Client: The target is a glyoxalase-like domain-containing protein from Propionibacteriales.

Target sequence: MVKIAAVCLHGEDWRRGARFWAEALGYAPHPEAEDVLVPPDGDGPFLAVYGDATHLDLSTSGPEEQQAEIARLESIGAERVPDWPYPKGADFVVMRDPVGNLFCVLDHD

Starting antibody Fv: VH: QVQLKESGPGLVAPSQSLSITCTVSGFSLTFFRLNWVRQPPGKGLEWLGMIGRYGQVSYNSALKSRLSISKDNSKSQVFLKMNSLHTDDTARYYCARLAYGGLDYWGQGTTLTVSS VL: DIQMTQSPASLSASVGETVTITCRASGNINDYLAWYQQKQGKSPQLLVYYASNLADGVPSRFSGSGSGTQYSLKINSLQPEDFGSYYCQHHFRLPYTFGGGTKLEIK

Folding the sequences together gives this model.
Amino acid sequence: MVKIAAVCLHGEDWRRGARFWAEALGYAPHPEAEDVLVPPDGDGPFLAVYGDATHLDLSTSGPEEQQAEIARLESIGAERVPDWPYPKGADFVVMRDPVGNLFCVLDHD
Amino acid sequence: QVQLKESGPGLVAPSQSLSITCTVSGFSLTFFRLNWVRQPPGKGLEWLGMIGRYGQVSYNSALKSRLSISKDNSKSQVFLKMNSLHTDDTARYYCARLAYGGLDYWGQGTTLTVSS
Amino acid sequence: DIQMTQSPASLSASVGETVTITCRASGNINDYLAWYQQKQGKSPQLLVYYASNLADGVPSRFSGSGSGTQYSLKINSLQPEDFGSYYCQHHFRLPYTFGGGTKLEIK
Repeated sequence: MVKIAAVCLHGEDWRRGARFWAEALGYAPHPEAEDVLVPPDGDGPFLAVYGDATHLDLSTSGPEEQQAEIARLESIGAERVPDWPYPKGADFVVMRDPVGNLFCVLDHD
Repeated sequence: QVQLKESGPGLVAPSQSLSITCTVSGFSLTFFRLNWVRQPPGKGLEWLGMIGRYGQVSYNSALKSRLSISKDNSKSQVFLKMNSLHTDDTARYYCARLAYGGLDYWGQGTTLTVSS
Repeated sequence: DIQMTQSPASLSASVGETVTITCRASGNINDYLAWYQQKQGKSPQLLVYYASNLADGVPSRFSGSGSGTQYSLKINSLQPEDFGSYYCQHHFRLPYTFGGGTKLEIK
């Protein structure tokens, strides 16, 4: 079963965005990656504030679960985004929910 | 073109700390996990650790008390720190990108010599 | 932690021969296994991913096989550029570990 690993936000001025969301949510920058905000108790998903497009990242335990979950999500109305410009070697799959919201299915946590 | 390049101090005294920077281009650290691997002279490859998309780190179990990995996604840089260096830490240090099914791009490596 | 036992540690062979290198994992790794080639003085290069898929640009004389805990790399009709060191590595669960390596030398 997939889990929300992160909510990913688009932002050119990511440092300003990080300050806003850290204050708004009571989150703190991850000490190893400052553009990722983490909840104080580890509850809930990460908030990533540097990136190209707003989307959800869904985690799995590896490529076998990833493929099984993609098939299951398709059976309930998700679609792979056709011709999405994957970088070579990508281990994630870009999809849309039935109403067009963008998300990624990862092959590891 | 995907490229990774390690930059480090070359020579360090025992008990000091190592800092190496991996600078990447041609891909985003928000899409790919980054691994550190070392190779002592004449020996095999040893996995040191990985930093994930969200800053999550994992380390070689034998070395974890001395290792620290961090990154700056916006600068396309990953950092390796190793404390309390021993002469046994003399090796070539590589960063490598974890892609679908393996480490598909490697840096040229940087040599660390730990000597008085 | 899953350990990888690679054999043989060294191997001498002539151009045109076929050789096989093996890796055994201490637990099931579900085909999450890669093979790397490292030529003298160079960085490792990915040869095979997910046990049996050739990386881009790798000649078809290389093939990977196996499942569970037992995996093999086969090199048919050895060429001069194939001599060097070979490593397996699993990516099933952290920490990721390498096999001890195989040095393939010209007989």

Consultant: All structures and binding outcomes here are computed predictions, with no measurements behind them.

Client: Numbering sequentially along each chain, the first trial is VH F32Y. Is this variant predicted to bind the target more strongly?

Consultant: No, it appears to bind more weakly, so the starting design remains the parent, the best design so far. In CDR-H1, VH Phe32 rests against the target's loop residues Pro87, Gly89 and Ala90. Tyrosine trades Gly89 for target Phe92, which suggests that the added hydroxyl shifts the ring out of a good fit.

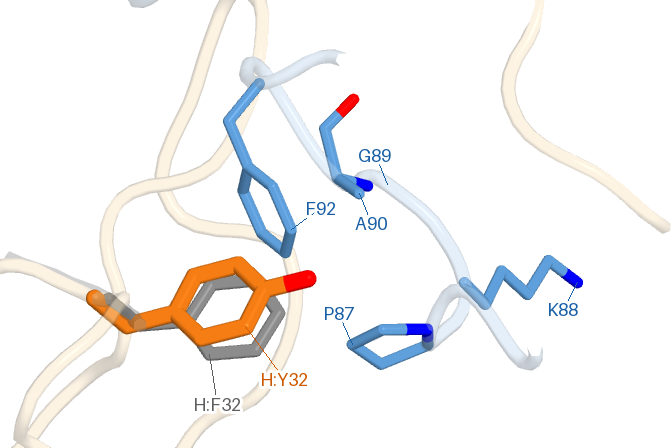
VH F32Y, with the old side chain gray, the new one orange, and target Pro87, Lys88, Gly89, Ala90 and Phe92 blue. Only one of the repeated predictions is pictured each time, with dashes for its possible hydrogen bonds; only those that persist from model to model count as bonds in the text.

Client: How does the VH F31Q substitution alter the interaction?

Consultant: The predicted interaction is enhanced, and this becomes the parent. VH Phe31 in CDR-H1 touches target Trp84 and Phe92, while glutamine keeps only Phe92. Elsewhere, VH Gln56 meets target Phe46 and VL Tyr50 gains a hydrogen bond to target Asp107. Removing the bulky ring may let the antibody settle better.

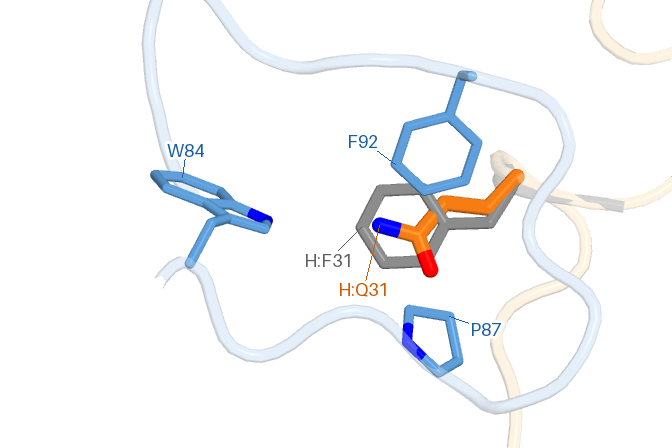
VH F31Q beside target Trp84, Pro87 and Phe92.

Client: After VH R33N, does the binder attach better than before?

Consultant: No, it is expected to attach far less well. VH Arg33 in CDR-H1 forms salt bridges with target Asp91 and Asp107 and leans on His108. The variant cannot be placed reliably on the target. Asparagine is short and neutral, so it probably lacks both the reach and the charge for this acidic patch.

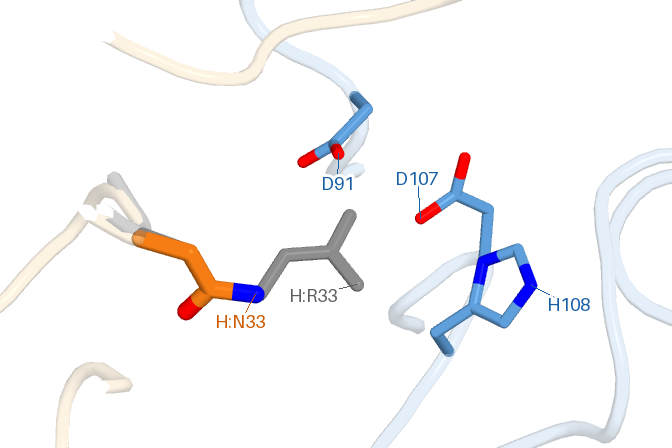
VH R33N overlaid on the parent's pose, with target Asp91, Asp107 and His108.

Client: Is the VH A99Y variant predicted to bind more strongly?

Consultant: No, it appears to bind much more weakly. Both residues at this CDR-H3 position touch target Gly89, but with tyrosine, neighbouring VH Tyr100 loses its backbone hydrogen bond to Gly89 and picks up contact with target Asp107. VL Tyr50 also lets go of target Pro63 and Asp107. The large ring seems to disturb a close approach that alanine allows.

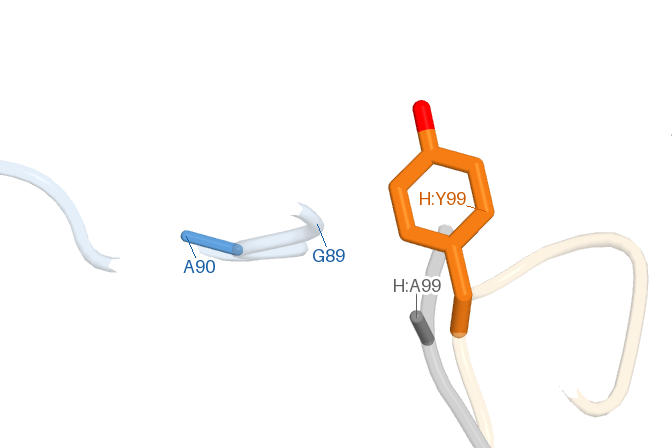
VH A99Y beside target Gly89 and Ala90.

Client: What does VH Y54G do to the interaction?

Consultant: The computed interaction is greatly diminished. VH Tyr54 in CDR-H2 lies against the target's strand residues Ala5, Ala6, Phe46 and Asp57, and hydrogen-bonds to that aspartate. Glycine has no side chain for either job, and no dependable binding arrangement emerges. That points to the tyrosine as an anchor.

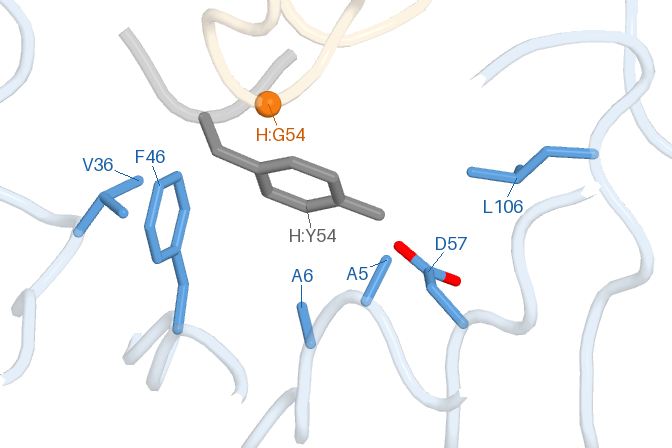
VH Y54G with target Ala5, Ala6, Phe46 and Asp57.

Client: Does the binder attach better after VH Y100H?

Consultant: No, it is predicted to attach about as before, and the parent stays. VH Tyr100 makes a backbone-to-backbone hydrogen bond with target Gly89 and rests on Asp91, whereas histidine only grazes that loop. The contacts do not explain why this loss costs so little.

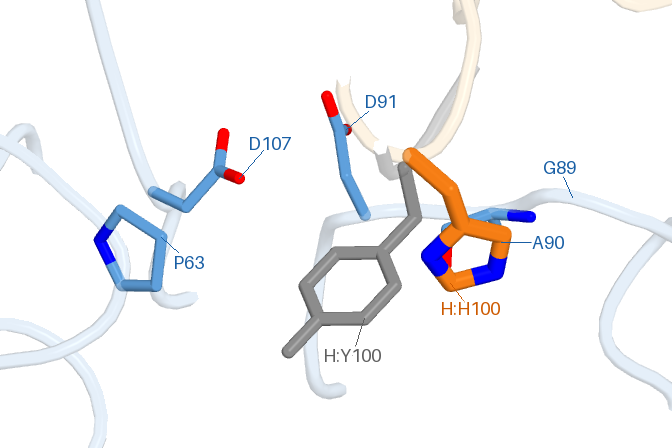
VH Y100H near target Gly89, Ala90, Asp91 and Asp107.

Client: Is stronger binding predicted for VH A99E?

Consultant: No, binding appears far weaker, and the model finds no trustworthy placement. Glutamate would put a longer, charged side chain where VH Ala99 meets target Gly89, on a loop that also carries Asp91. Since tyrosine fares badly too, limited room is a likely shared cause, perhaps compounded here by charge.

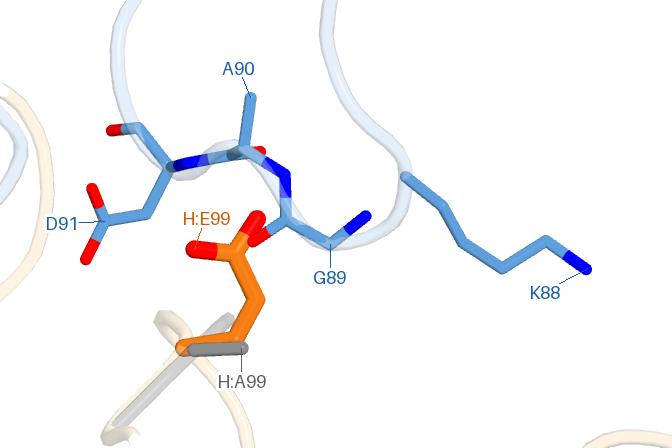
VH A99E overlaid on the parent's pose, with target Lys88, Gly89, Ala90 and Asp91.

Client: How do VH Y100R and VH Y105D together alter the interaction?

Consultant: The modelled interaction is enhanced, and both CDR-H3 substitutions join the parent. VH Arg100 retains the backbone bond to target Gly89 and the contact with Asp91. VH Tyr105 only brushes target Lys88, and its aspartate replacement has no consistent partner. Each new charge could complement the nearby target residue, but the contacts show no clear gain, and neither substitution can be credited alone.

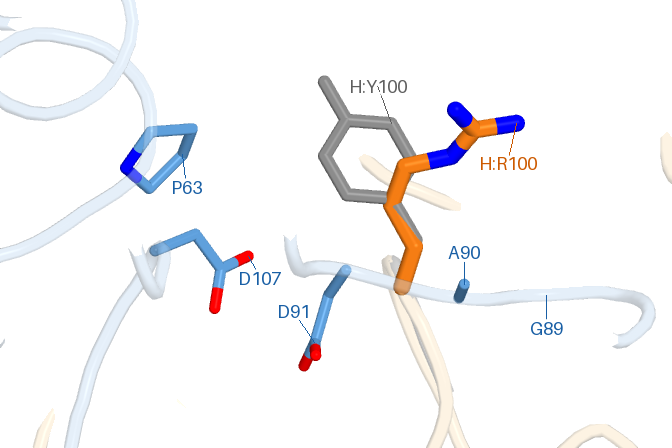
VH Y100R near target Gly89, Ala90, Asp91 and Asp107.

Client: With VH F32E, does the binder attach better?

Consultant: No, it is predicted to attach far less well, and in a different orientation. The packing of VH Phe32 against target Pro87, Gly89 and Ala90 disappears, and glutamate finds no lasting contact. Those residues offer a surface for an aromatic ring, but presumably little to repay a carboxylate for leaving water.

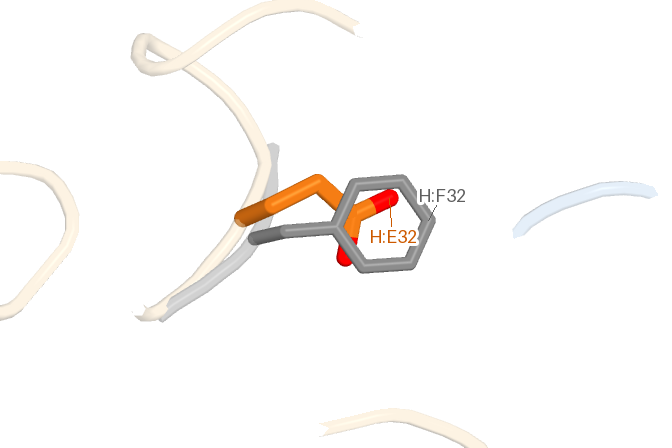
VH F32E with the parent overlaid on the new pose, and no target residue close enough to be drawn.

Client: Is the VH Y54N variant predicted to bind more strongly?

Consultant: No, it appears to bind much more weakly. Asparagine still hydrogen-bonds to target Asp57 but gives up the packing against Ala5, Ala6 and Phe46. VH Arg53 switches its salt bridge from target Asp91 to Asp57, and VH Arg33 gains contact with target His108. The hydrogen bond alone seems unable to stand in for the ring.

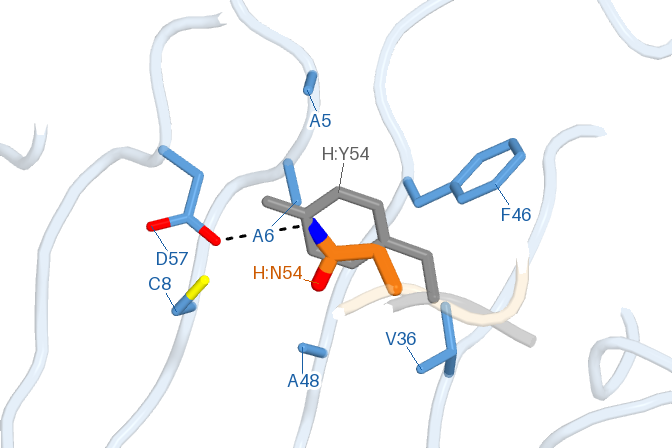
VH Y54N with target Ala5, Ala6, Phe46 and Asp57.

Client: How does VH R100L change the interaction?

Consultant: It is diminished in the prediction. Leucine only skims target Gly89, Ala90 and Asp91, without the backbone bond that VH Arg100 makes. Histidine loses that bond at no evident cost relative to tyrosine, so the removal of positive charge near target Asp91 may matter more here.

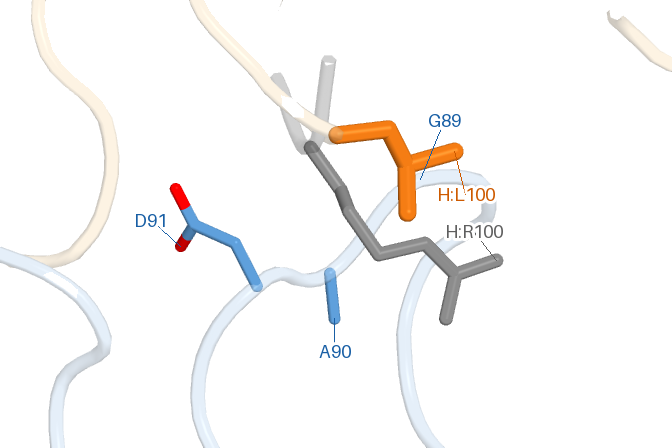
VH R100L beside target Gly89, Ala90 and Asp91.

Client: After VH Q31K and VH Y54Q together, does the binder attach better?

Consultant: No, it is expected to attach far less well, with no convincing bound arrangement. In the parent, VH Gln31 touches target Phe92 and VH Tyr54 sits against the target's strands. Losing that ring would fit the glycine and asparagine results, but this trial cannot separate its effect from the lysine's.

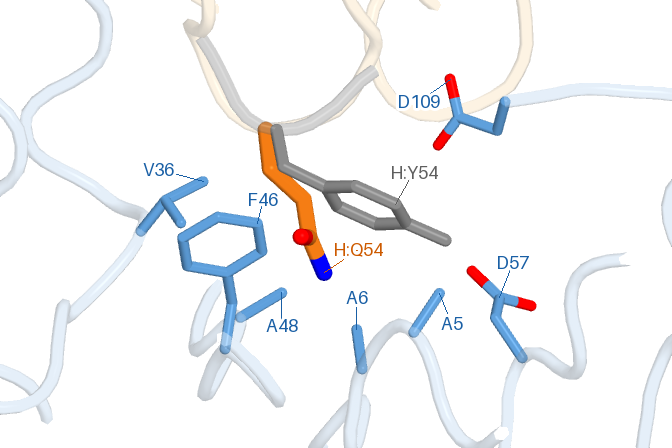
VH Y54Q overlaid on the parent's pose, with target Ala5, Ala6, Phe46 and Asp57.

Client: Is VL D56E predicted to strengthen binding?

Consultant: No, it appears comparable, so it is not kept. VL Asp56 in CDR-L2 hardly reaches target Lys88, while the longer glutamate forms a salt bridge with it. Meanwhile VL Tyr50 loses contact with target Pro63. The two changes may cancel, or the bridge may simply be worth little.

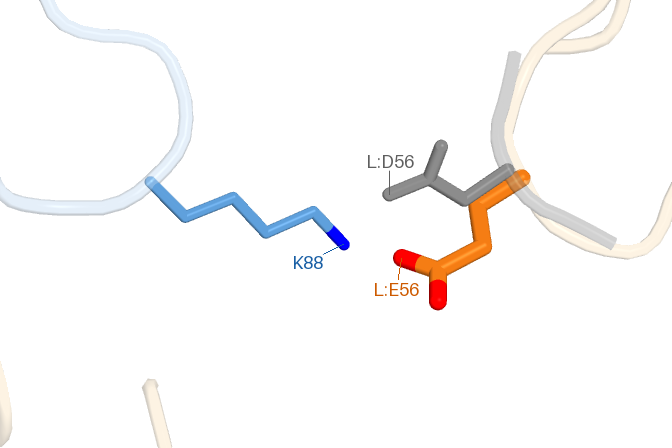
VL D56E beside target Lys88.

Client: What effect does VL Y50F have on the interaction?

Consultant: It leaves the predicted interaction essentially unaltered, and the parent stands. VL Tyr50 in CDR-L2 touches target Pro63 and hydrogen-bonds to Asp107. Phenylalanine, lacking the hydroxyl, holds neither, while framework VH Asp72 gains a salt bridge to target Arg15. Either that compensates or the tyrosine's contacts contribute little.

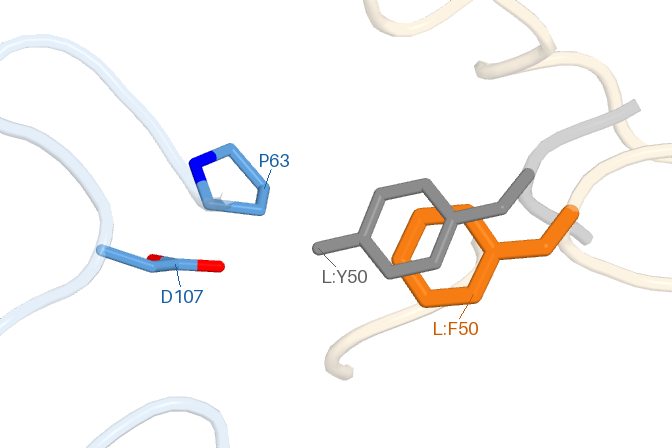
VL Y50F with target Pro63 and Asp107.

Client: Does the binder attach better after VL Y32R?

Consultant: Yes, it is predicted to attach better, and this is the new parent. In CDR-L1, arginine preserves the tyrosine's contact with target Pro63 and adds a salt bridge to Glu64 in the same helix, a plausible source of the gain. Elsewhere, VH Arg33 meets target His108, VH Arg100 hydrogen-bonds to the backbone of target Ala90, and VH Asp105 pairs with target Lys88.

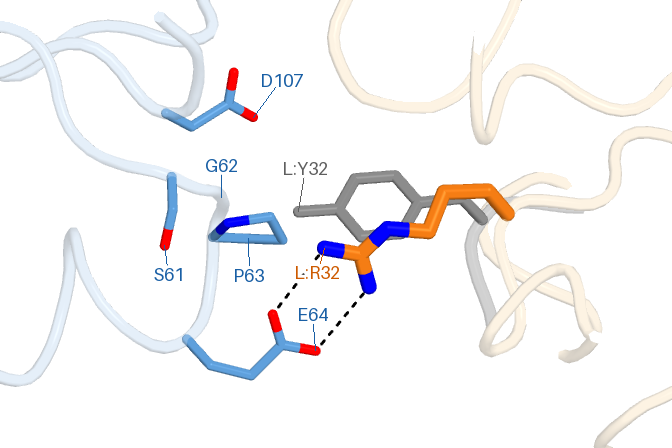
VL Y32R near target Gly62, Pro63 and Glu64.

Client: How does combining VH R33S with VH R100E alter the interaction?

Consultant: The computed interaction is sharply diminished. Serine loses both the salt bridge from VH Arg33 to target Asp91 and the contact with His108. VH Glu100 keeps the backbone bond to target Gly89, but drops the Ala90 and Asp91 contacts and brings negative charge close to target Asp107. Both plausibly spoil the match to this acidic surface, though their shares are unknown.

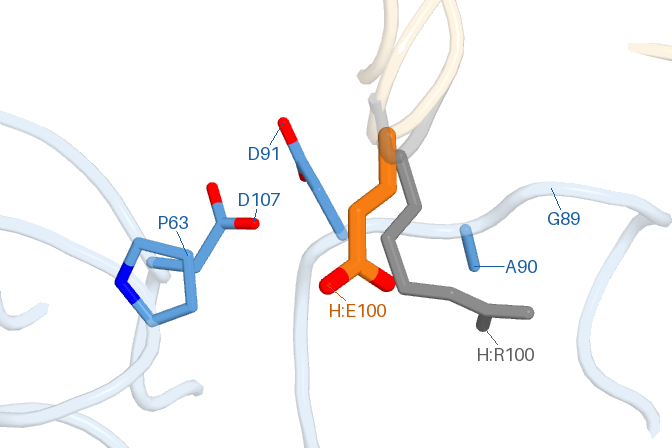
VH R100E near target Gly89, Ala90, Asp91 and Asp107.

Client: On the current parent, is VH F32Y predicted to bind more strongly?

Consultant: No, it again appears to bind more weakly. Tyrosine keeps target Pro87 and hydrogen-bonds to the backbone of Lys88, but loses phenylalanine's packing against Gly89 and Ala90. The salt bridge from VH Asp105 to target Lys88 also goes. The new hydrogen bond apparently does not repay those losses.

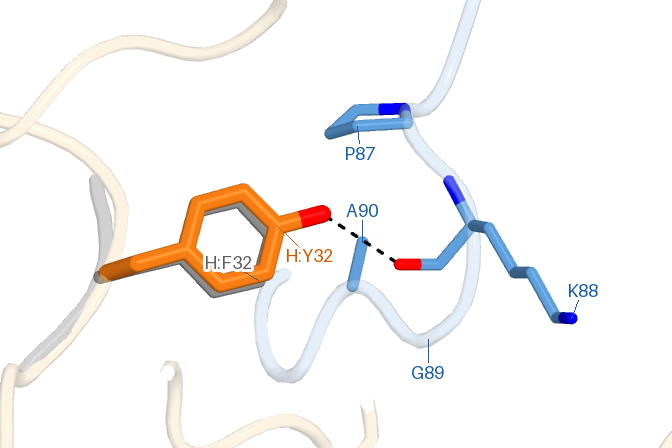
VH F32Y beside target Pro87, Lys88, Gly89 and Ala90.

Client: Which design comes out best overall?

Consultant: The one carrying VH F31Q, VH Y100R, VH Y105D and VL Y32R. It is predicted to bind far better than the starting design, and its interface is modelled with confidence.

Final sequence: VH: QVQLKESGPGLVAPSQSLSITCTVSGFSLTQFRLNWVRQPPGKGLEWLGMIGRYGQVSYNSALKSRLSISKDNSKSQVFLKMNSLHTDDTARYYCARLARGGLDDWGQGTTLTVSS VL: DIQMTQSPASLSASVGETVTITCRASGNINDRLAWYQQKQGKSPQLLVYYASNLADGVPSRFSGSGSGTQYSLKINSLQPEDFGSYYCQHHFRLPYTFGGGTKLEIK

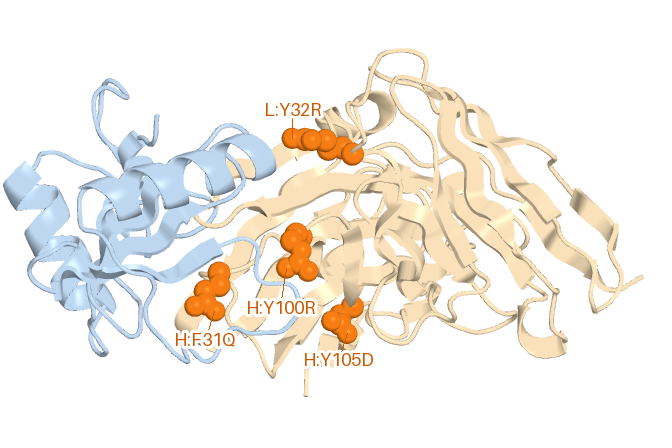
The whole final complex, with the target pale blue, the binder pale orange, and side chains that differ from the start as orange spheres.

Client: So what does this target want from a binder?

Consultant: The predictions favor two aromatic anchors: VH Tyr54 against the target's strands, supplying both packing and a hydrogen bond, and VH Phe32 against the loop from Pro87 to Ala90. Beside that loop they favor a small residue, VH Ala99, and glutamine over phenylalanine at VH position 31.

They also favor matching charges: VH Arg33 toward target Asp91, which VH Arg53 also engages, and VL Arg32 toward target Glu64. VH Arg100 and VH Asp105 are favored as a pair, near target Asp91 and Lys88 respectively. VL positions 50 and 56 tolerate the conservative substitutions tried.

They argue against removing either anchor ring, adding a hydroxyl to VH Phe32, enlarging VH Ala99, or replacing VH Arg33 or VH Arg100 with neutral or acidic side chains. An extra hydrogen bond or salt bridge does not by itself improve predicted binding when existing packing is lost.